The target is a CRAL-TRIO domain-containing protein from Chironomus.

Target sequence: MELEEAIEIIKTVLDEAFDYEESLKRENIDHNDVVKLREIVANAPHVPKLIYDKLLIVFLKGNKCDVNAAAKCIEKYYELKVTSPEFFWARNLELPELEFASKVHQMTTLPISPDNCYVILLRLVDTDPQNYYYDDLFKLFAMMGENAVMTYGPRDGLIFVYDFSGSSFGHLLRPSISSIIKCLDFVQNGNPIKVKAIHILNATNLVQILISMLKPFMRSELVNSIHTHLSDMDYEEFYENHLPRHCLPADYGGELQSMETLHSQNLEKIALLKKYWIYEEDHLKQKFDKFTDELCEIVQITPYDQCSRL

Starting design, a 70-residue minibinder: MNLEDYDTENMTPEQKLELLFEVIKFAKENSEEMEELVGKPFDDITLEDLIELIEKYTGIKKEEFEKLFE

In silico complex, binder last:
Amino acid sequence: MELEEAIEIIKTVLDEAFDYEESLKRENIDHNDVVKLREIVANAPHVPKLIYDKLLIVFLKGNKCDVNAAAKCIEKYYELKVTSPEFFWARNLELPELEFASKVHQMTTLPISPDNCYVILLRLVDTDPQNYYYDDLFKLFAMMGENAVMTYGPRDGLIFVYDFSGSSFGHLLRPSISSIIKCLDFVQNGNPIKVKAIHILNATNLVQILISMLKPFMRSELVNSIHTHLSDMDYEEFYENHLPRHCLPADYGGELQSMETLHSQNLEKIALLKKYWIYEEDHLKQKFDKFTDELCEIVQITPYDQCSRL
Amino acid sequence: MNLEDYDTENMTPEQKLELLFEVIKFAKENSEEMEELVGKPFDDITLEDLIELIEKYTGIKKEEFEKLFE
């Protein structure tokens, strides 16, 4: 894509994303830490100079405003995006593989939790293991997560809800070992959206075996964040202790629309980012080396001069 | 990892599951060796491939693992 087109795309996306100044104020983020973080990552190999301030504050908040931790997170994030094309390249919902994945799993971003966390819910609707293409499903999940960030801005963490209904031994046979390693490395080390809790609904005996299989790839913090709930759990205790009804779809006794409707609405939202997915992929492929330097200066001069100054 | 050294005739279901977990851990730590053992690029090696590798060297059938997960 041409330089002028890329500038217009990223500027349009940033103008329609969450408000920067409101987010700094809401989340108590120091703009000086944004400046420090930008300076650290500007010299990192493989990290684009085009990391706009709205993304930097997401990394800061996700890493408890520890500038050095945020910098390491950014380096891992871009390393994994470059080295994992199966997850982060060709992110176009019109492609047959992503269209198909959207019919196998339903995925939605829910309202921000009372604990100031993103909430993402997934469920399997096509239960045939032969239709389970893990890499395409994770690609779709990552697009949903990035859309949640663009919508809500920086938050304290992620509450991930997985409805285990219809999951079987056959599904465990589908992913590559490499894909699982990369996914868990991304979730723990590269993604600015840090897992606060994982709620597995309709858990079976398979869930404990799955956790045991994945333990070599997980830190204790991630393992300890996993809460399993049987199909006969007391939903009133779940609403009281974990996620209230106003954060949940009707399918789970919540006040929101059905999971099918929410999934369709979230697909429409991530489809609006189509030009952004194309821009990001061209950037990851380093098609903008000279452009990246120029765009970084243009974008920094215009939007960042309006931020508070020391 | 020497899969031929396992006495599979006397293994309990729990021991078979522990073997699977050790093979998964080995695959994480030894990707190049796993490519040679399985005959695929590491990026294409699945849990099913690891179970088939175990069957090849120990005789433990895939169906035995399926029963453990159900």

All structures and binding changes described here are computed predictions, not experimental observations.

Trial 1 makes the mutation E66K. Swapped into the starting design, it is predicted to leave binding essentially unaltered. Glu66, in helix 4 of the binder, rests against the target's Phe169, and lysine does the same. The two side chains carry opposite charges but share a short hydrocarbon stem, which may be all that the aromatic ring needs from this position. The starting design remains the running best.

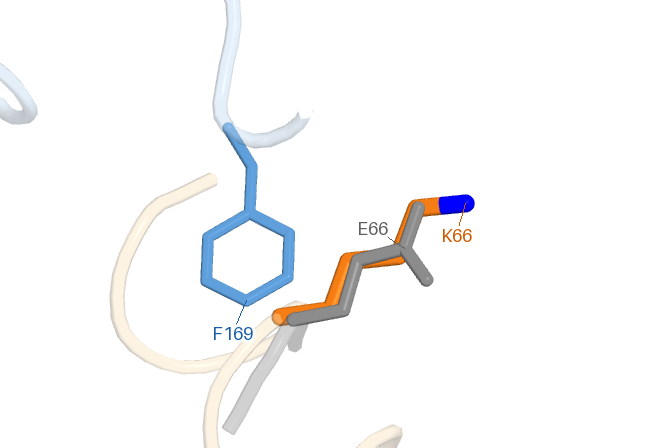
E66K beside the target's Phe169, with the old side chain in gray, the new one in orange and the target in blue. The close-ups each come from a single predicted structure, whose polar contacts are dashed; the description keeps to bonds found in a majority of the models.

Trial 2 tests E66P, under which the computed affinity hardly moves. Proline also lies against the target's Phe169. Nearby, the binder's Leu47 trades the target's Leu172 for Ile177 and Ile180, and the binder's Lys28 settles against the target's Pro216. These rearrangements bring no net benefit, and position 66 appears to accept very different side chains. Glu66 stays.

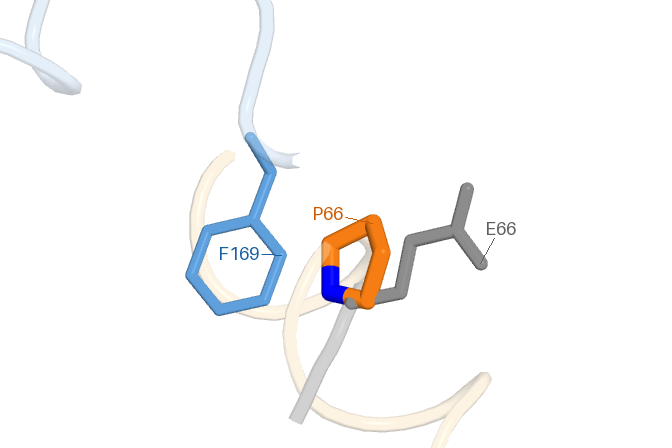
E66P and the target's Phe169.

Trial 3 introduces A27Y, and the resulting sequence is predicted to bind the target more tightly. Ala27, in helix 1 of the binder, makes no lasting contact with the target. Tyrosine reaches across to pack against the target's Ile177 and forms a hydrogen bond with the backbone of Ser178. It suits a spot where a nonpolar side chain adjoins an available backbone group, since it offers a ring for one and a hydroxyl for the other.

The neighboring binder residues adjust. Lys28 loses touch with the target's Ile181, Phe42 with Ser178, and Asp43 now hydrogen-bonds to Ser178 through its backbone instead of its side chain. The new tyrosine contacts seem to outweigh these losses, and A27Y becomes part of the running best.

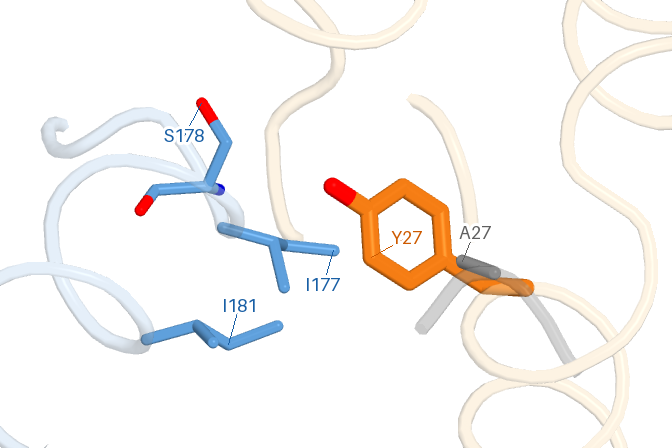
A27Y with the target's Ile177, Ser178 and Ile181.

Trial 4 swaps E48L into the running best, with no appreciable effect on predicted binding. Glu48, in helix 3 of the binder, touches the target's Leu173, as does its replacement. Pairing leucine with leucine looks attractive on paper, but the mutation finds no new partner, and the glutamate stem may already supply what this contact can give. It is not kept.

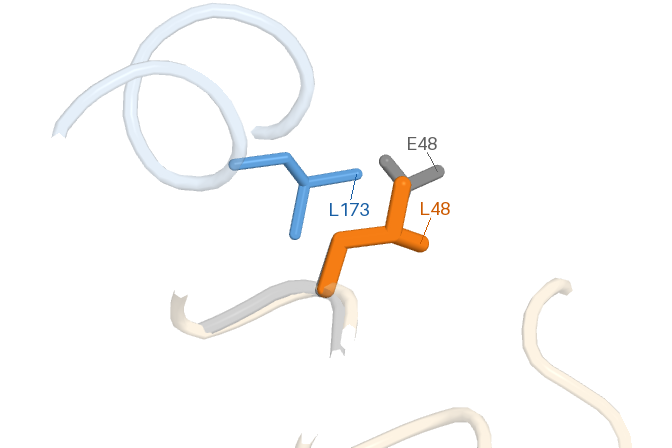
E48L next to the target's Leu173.

Trial 5 makes D43S, and the modelled affinity stays about where it was. Asp43 lies in the binder loop preceding helix 3, where its backbone forms hydrogen bonds with the target's Ser176 and Ser178. Serine preserves these bonds while giving up the packing against Ser178. A contact made by the main chain can survive a change of side chain, which probably explains the tolerance. Asp43 is retained.

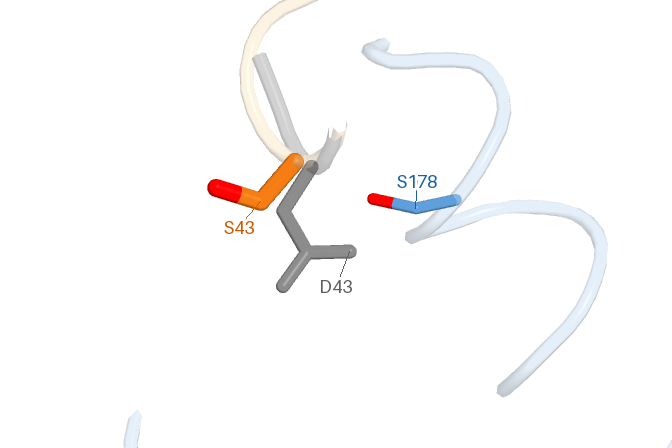
D43S near the target's Ser178.

In trial 6, the sequence containing I45A is predicted to bind far more loosely. Ile45 belongs to the same binder loop and makes a backbone-to-backbone hydrogen bond with the target's Ile177. Alanine keeps that bond, and the losses appear in the binder's helix 1: Ile24 leaves the target's Met213 and Phe217, and Tyr27 no longer packs against Ile177. The binder's Phe42 gains contact with Ile177, evidently without compensating.

A plausible reading is that the bulky isoleucine supports the binder's own packing and so holds helix 1 in position. A side chain can matter greatly even when its residue meets the target only through the backbone. The mutation is discarded.

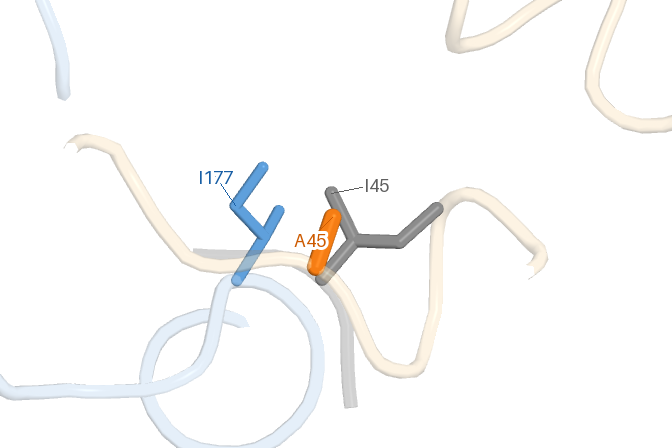
I45A and the target's Ile177.

Trial 7 swaps in T46S, which impairs predicted binding. Thr46, the binder's last loop residue before helix 3, packs against the target's Pro175. Serine merely grazes Pro175 and the surrounding Leu173, Ser176 and Ile177. It retains threonine's hydroxyl but lacks the methyl group, so the likely cost is a small, snug nonpolar contact with the proline ring. The running best keeps Thr46.

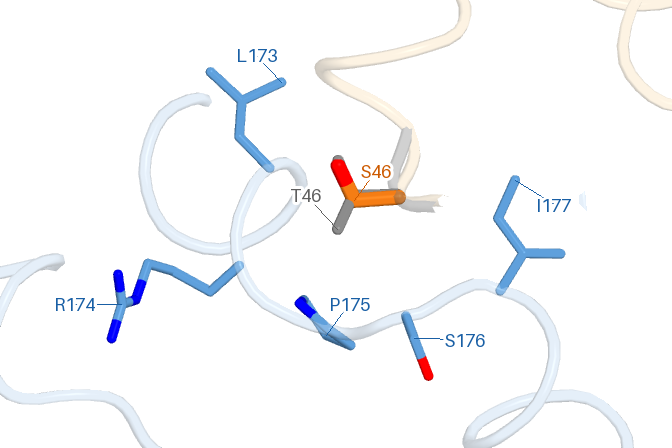
T46S alongside the target's Leu173, Arg174, Pro175, Ser176 and Ile177.

Trial 8 combines F26Y and F69M, and under this pair the computed affinity moves upward. Position 26, in helix 1 of the binder, has no stable contact with the target as either phenylalanine or tyrosine. Phe69, in helix 4, sits in a hydrophobic patch formed by the target's Phe169, Leu172, Leu206, Ile209 and Met213. Methionine keeps these partners except Met213, and the binder's Asp43 regains a side-chain hydrogen bond to the target's Ser178.

A flexible methionine might fit the patch more comfortably than a rigid ring, or Tyr26 might benefit the binder's own structure. The contacts do not settle the matter, and neither mutation is tested alone, so the credit belongs to the pair. Both join A27Y in the running best.

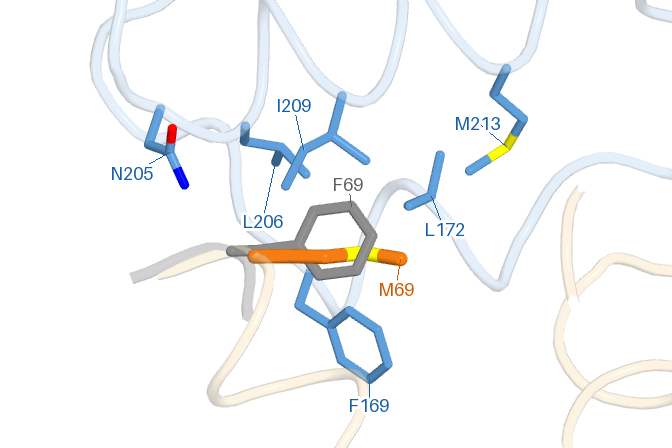
F69M among the target's Phe169, Leu172, Asn205, Leu206, Ile209 and Met213.

Trial 9 introduces K28P, and this sequence is expected to bind more tightly than the running best. At this stage Lys28, in helix 1 of the binder, lies against the target's Ile181 and Phe217, and proline touches the same residues. The additions come elsewhere in the helix: the binder's Phe21 reaches the target's Ile209, and Tyr27 extends its packing to Ser178 and Ile181.

Proline often disrupts a helix, but here it puts a compact, uncharged ring against nonpolar partners. It may also alter the local backbone enough to seat its neighbors more closely. K28P is carried forward.

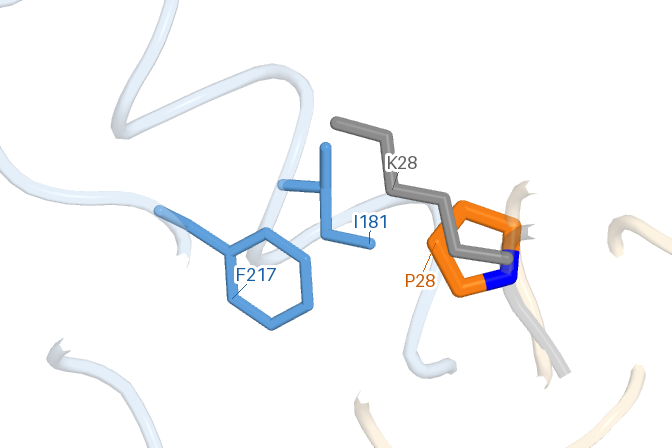
K28P with the target's Ile181 and Phe217.

Trial 10 swaps I24V into the running best and is predicted to make little difference to binding. The binder's Ile24, in helix 1, packs against the target's Met213 and Phe217. Valine is shorter by a carbon but is similarly branched and nonpolar, and it still reaches both. The site seems to allow this modest trimming without rewarding it, so Ile24 stays.

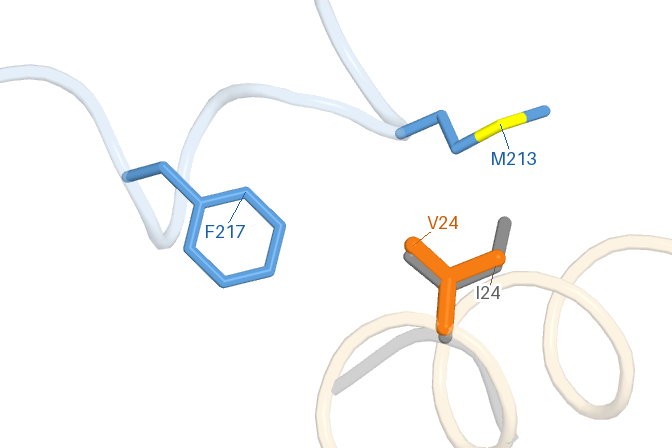
I24V against the target's Met213 and Phe217.

Trial 11 returns to E48L, now in the presence of Tyr26, Pro28 and Met69, and the modelled affinity does not move appreciably. Either side chain at binder position 48 contacts just the target's Leu173. The agreement with trial 4 suggests that extra hydrophobicity has little to offer here in either background. The running best is unchanged.

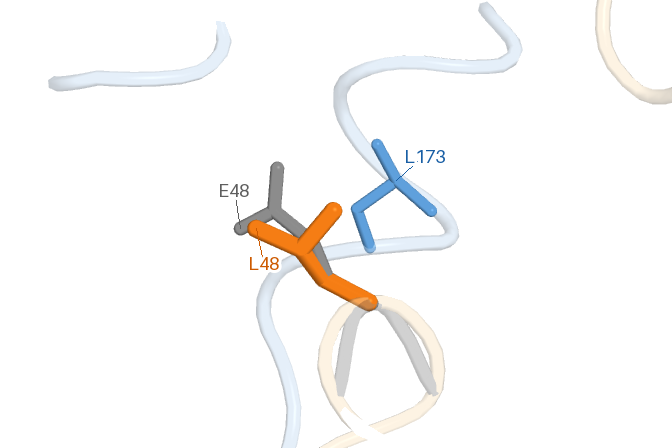
E48L and the target's Leu173.

Trial 12 revisits E66K, and the sequence containing it is predicted to bind with about the same tightness. Lysine again takes over the contact with the target's Phe169, while the binder's C-terminus rearranges. The backbone hydrogen bond to the target's Asn205 passes from Leu68 to Met69, and Glu70 both packs against Phe169 and hydrogen-bonds to its backbone. Added contacts at a chain end, which is often mobile, need not translate into a stronger interaction. The mutation is set aside.

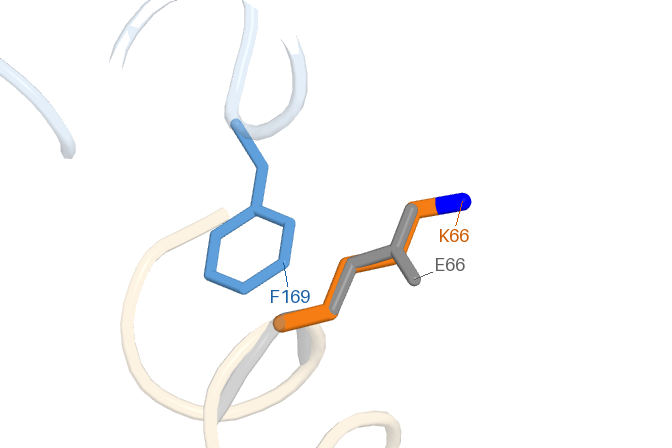
E66K next to the target's Phe169.

Trial 13 swaps in E48L and E66K together, leaving computed binding much as it was. The binder's Leu48 meets the target's Leu173 and Lys66 meets Phe169, just as the glutamates do. The hydrogen bond to the target's Asn205 again shifts from the binder's Leu68 to Met69, and Glu70 leans on Phe169. These individually neutral mutations show no sign of cooperating, even though together they make the binder considerably less negative. Neither is adopted.

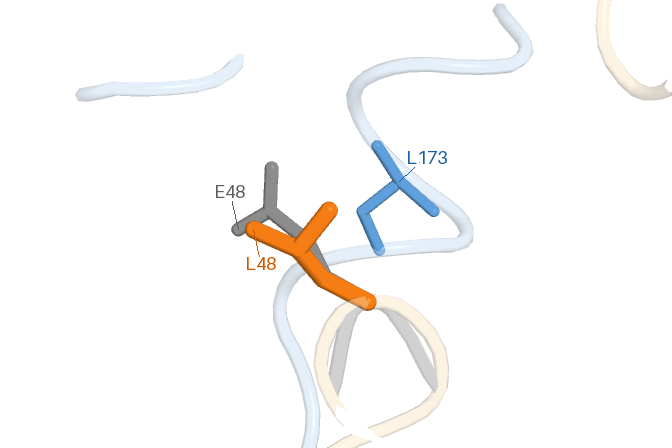
E48L, one mutation of the pair, beside the target's Leu173.

Trial 14 makes Q15E, under which the predicted affinity holds steady. Position 15 is in helix 1 of the binder and has no persistent contact with the target before or after the mutation. Adding a negative charge while keeping nearly the same shape appears to matter little away from the interface. Gln15 remains.

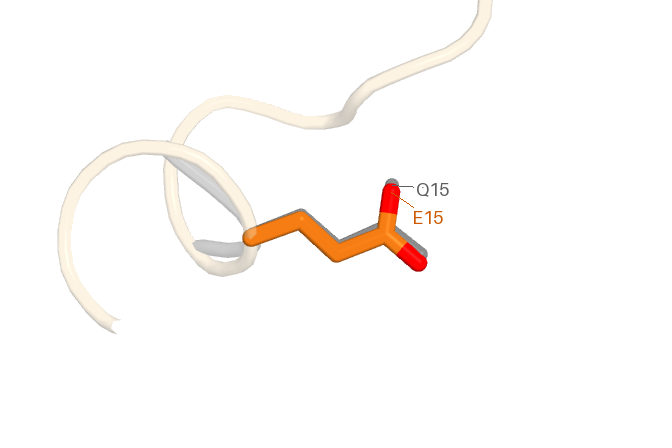
Q15E, with no target residue near enough to be drawn.

Trial 15 tests D43E, and this sequence is predicted to bind about as tightly as the running best. The longer acid preserves the binder loop's backbone hydrogen bonds to the target's Ser176 and Ser178. Elsewhere, the binder's Met69 picks up the target's Met213, to no evident advantage. Aspartate, serine and glutamate all perform similarly at position 43, supporting the view that its main chain does the work. Asp43 is kept.

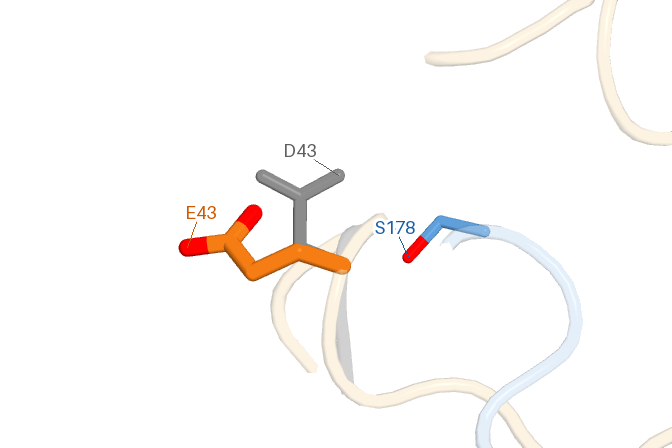
D43E near the target's Ser178.

Trial 16 swaps E48R and F65E into the running best, and the pair severely impairs predicted binding. Beforehand, the binder's Glu48 touches the target's Leu173, and Phe65, in helix 4, packs against Phe169. Afterward the binder cannot be placed on the target with confidence, so no new contacts can be described.

Replacing an aromatic ring with a carboxylate beside Phe169 is a plausible cause, since it puts a charge on a nonpolar surface and could also loosen the binder's fold. However, tolerance of leucine at position 48 does not establish tolerance of arginine, and either mutation or both could be responsible. Both are discarded.

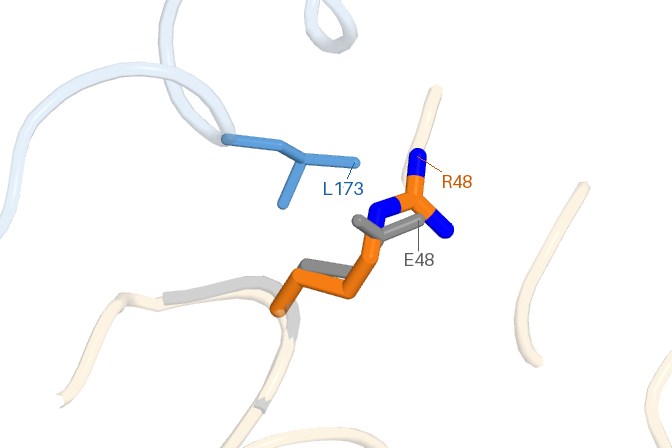
E48R, one mutation of the pair, with the target's Leu173.

The best design overall is the one reached in trial 9, carrying F26Y, A27Y, K28P and F69M. It is predicted to bind far better than the starting design, and its interface is modelled with confidence.

Final design: MNLEDYDTENMTPEQKLELLFEVIKYYPENSEEMEELVGKPFDDITLEDLIELIEKYTGIKKEEFEKLME

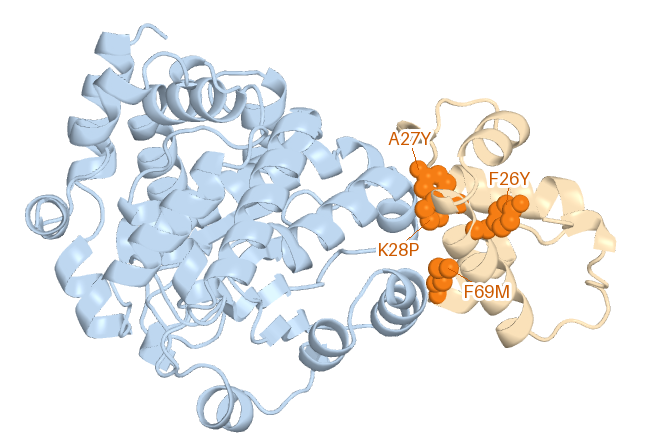
The whole final complex, with the target in pale blue, the binder in pale orange and the side chains that differ from the start as orange spheres.

For this target, the predictions favor a binder that covers a largely hydrophobic helical surface and pins the adjoining loop region with backbone hydrogen bonds. In the binder's helix 1, they favor tyrosine at 27, which packs on the target's Ile177 and Ile181 and bonds to the Ser178 backbone, and proline over lysine at 28, facing Ile181 and Phe217. Isoleucine or valine serves at 24, against Met213 and Phe217. The binder's Leu17 and Phe21, though never varied, extend this nonpolar face over the target's Ile209 and Met213.

In the binder's loop, the favored arrangement has the backbones of residues 43 and 45 bonded to the target's Ser176, Ile177 and Ser178, with a bulky isoleucine at 45 and threonine at 46 against Pro175. Helices 3 and 4 of the binder supply further nonpolar side chains: Leu47, Leu50 and Ile51, which are untested, along with Phe65 against the target's Phe169 and Met69 in the patch around Leu206. Met69 is supported only in combination with Tyr26.

Binder positions 15, 43, 48 and 66 accept the single mutations tried but gain nothing from them. The predictions argue against shrinking Ile45 to alanine, removing the methyl group of Thr46, or combining arginine at 48 with glutamate at 65.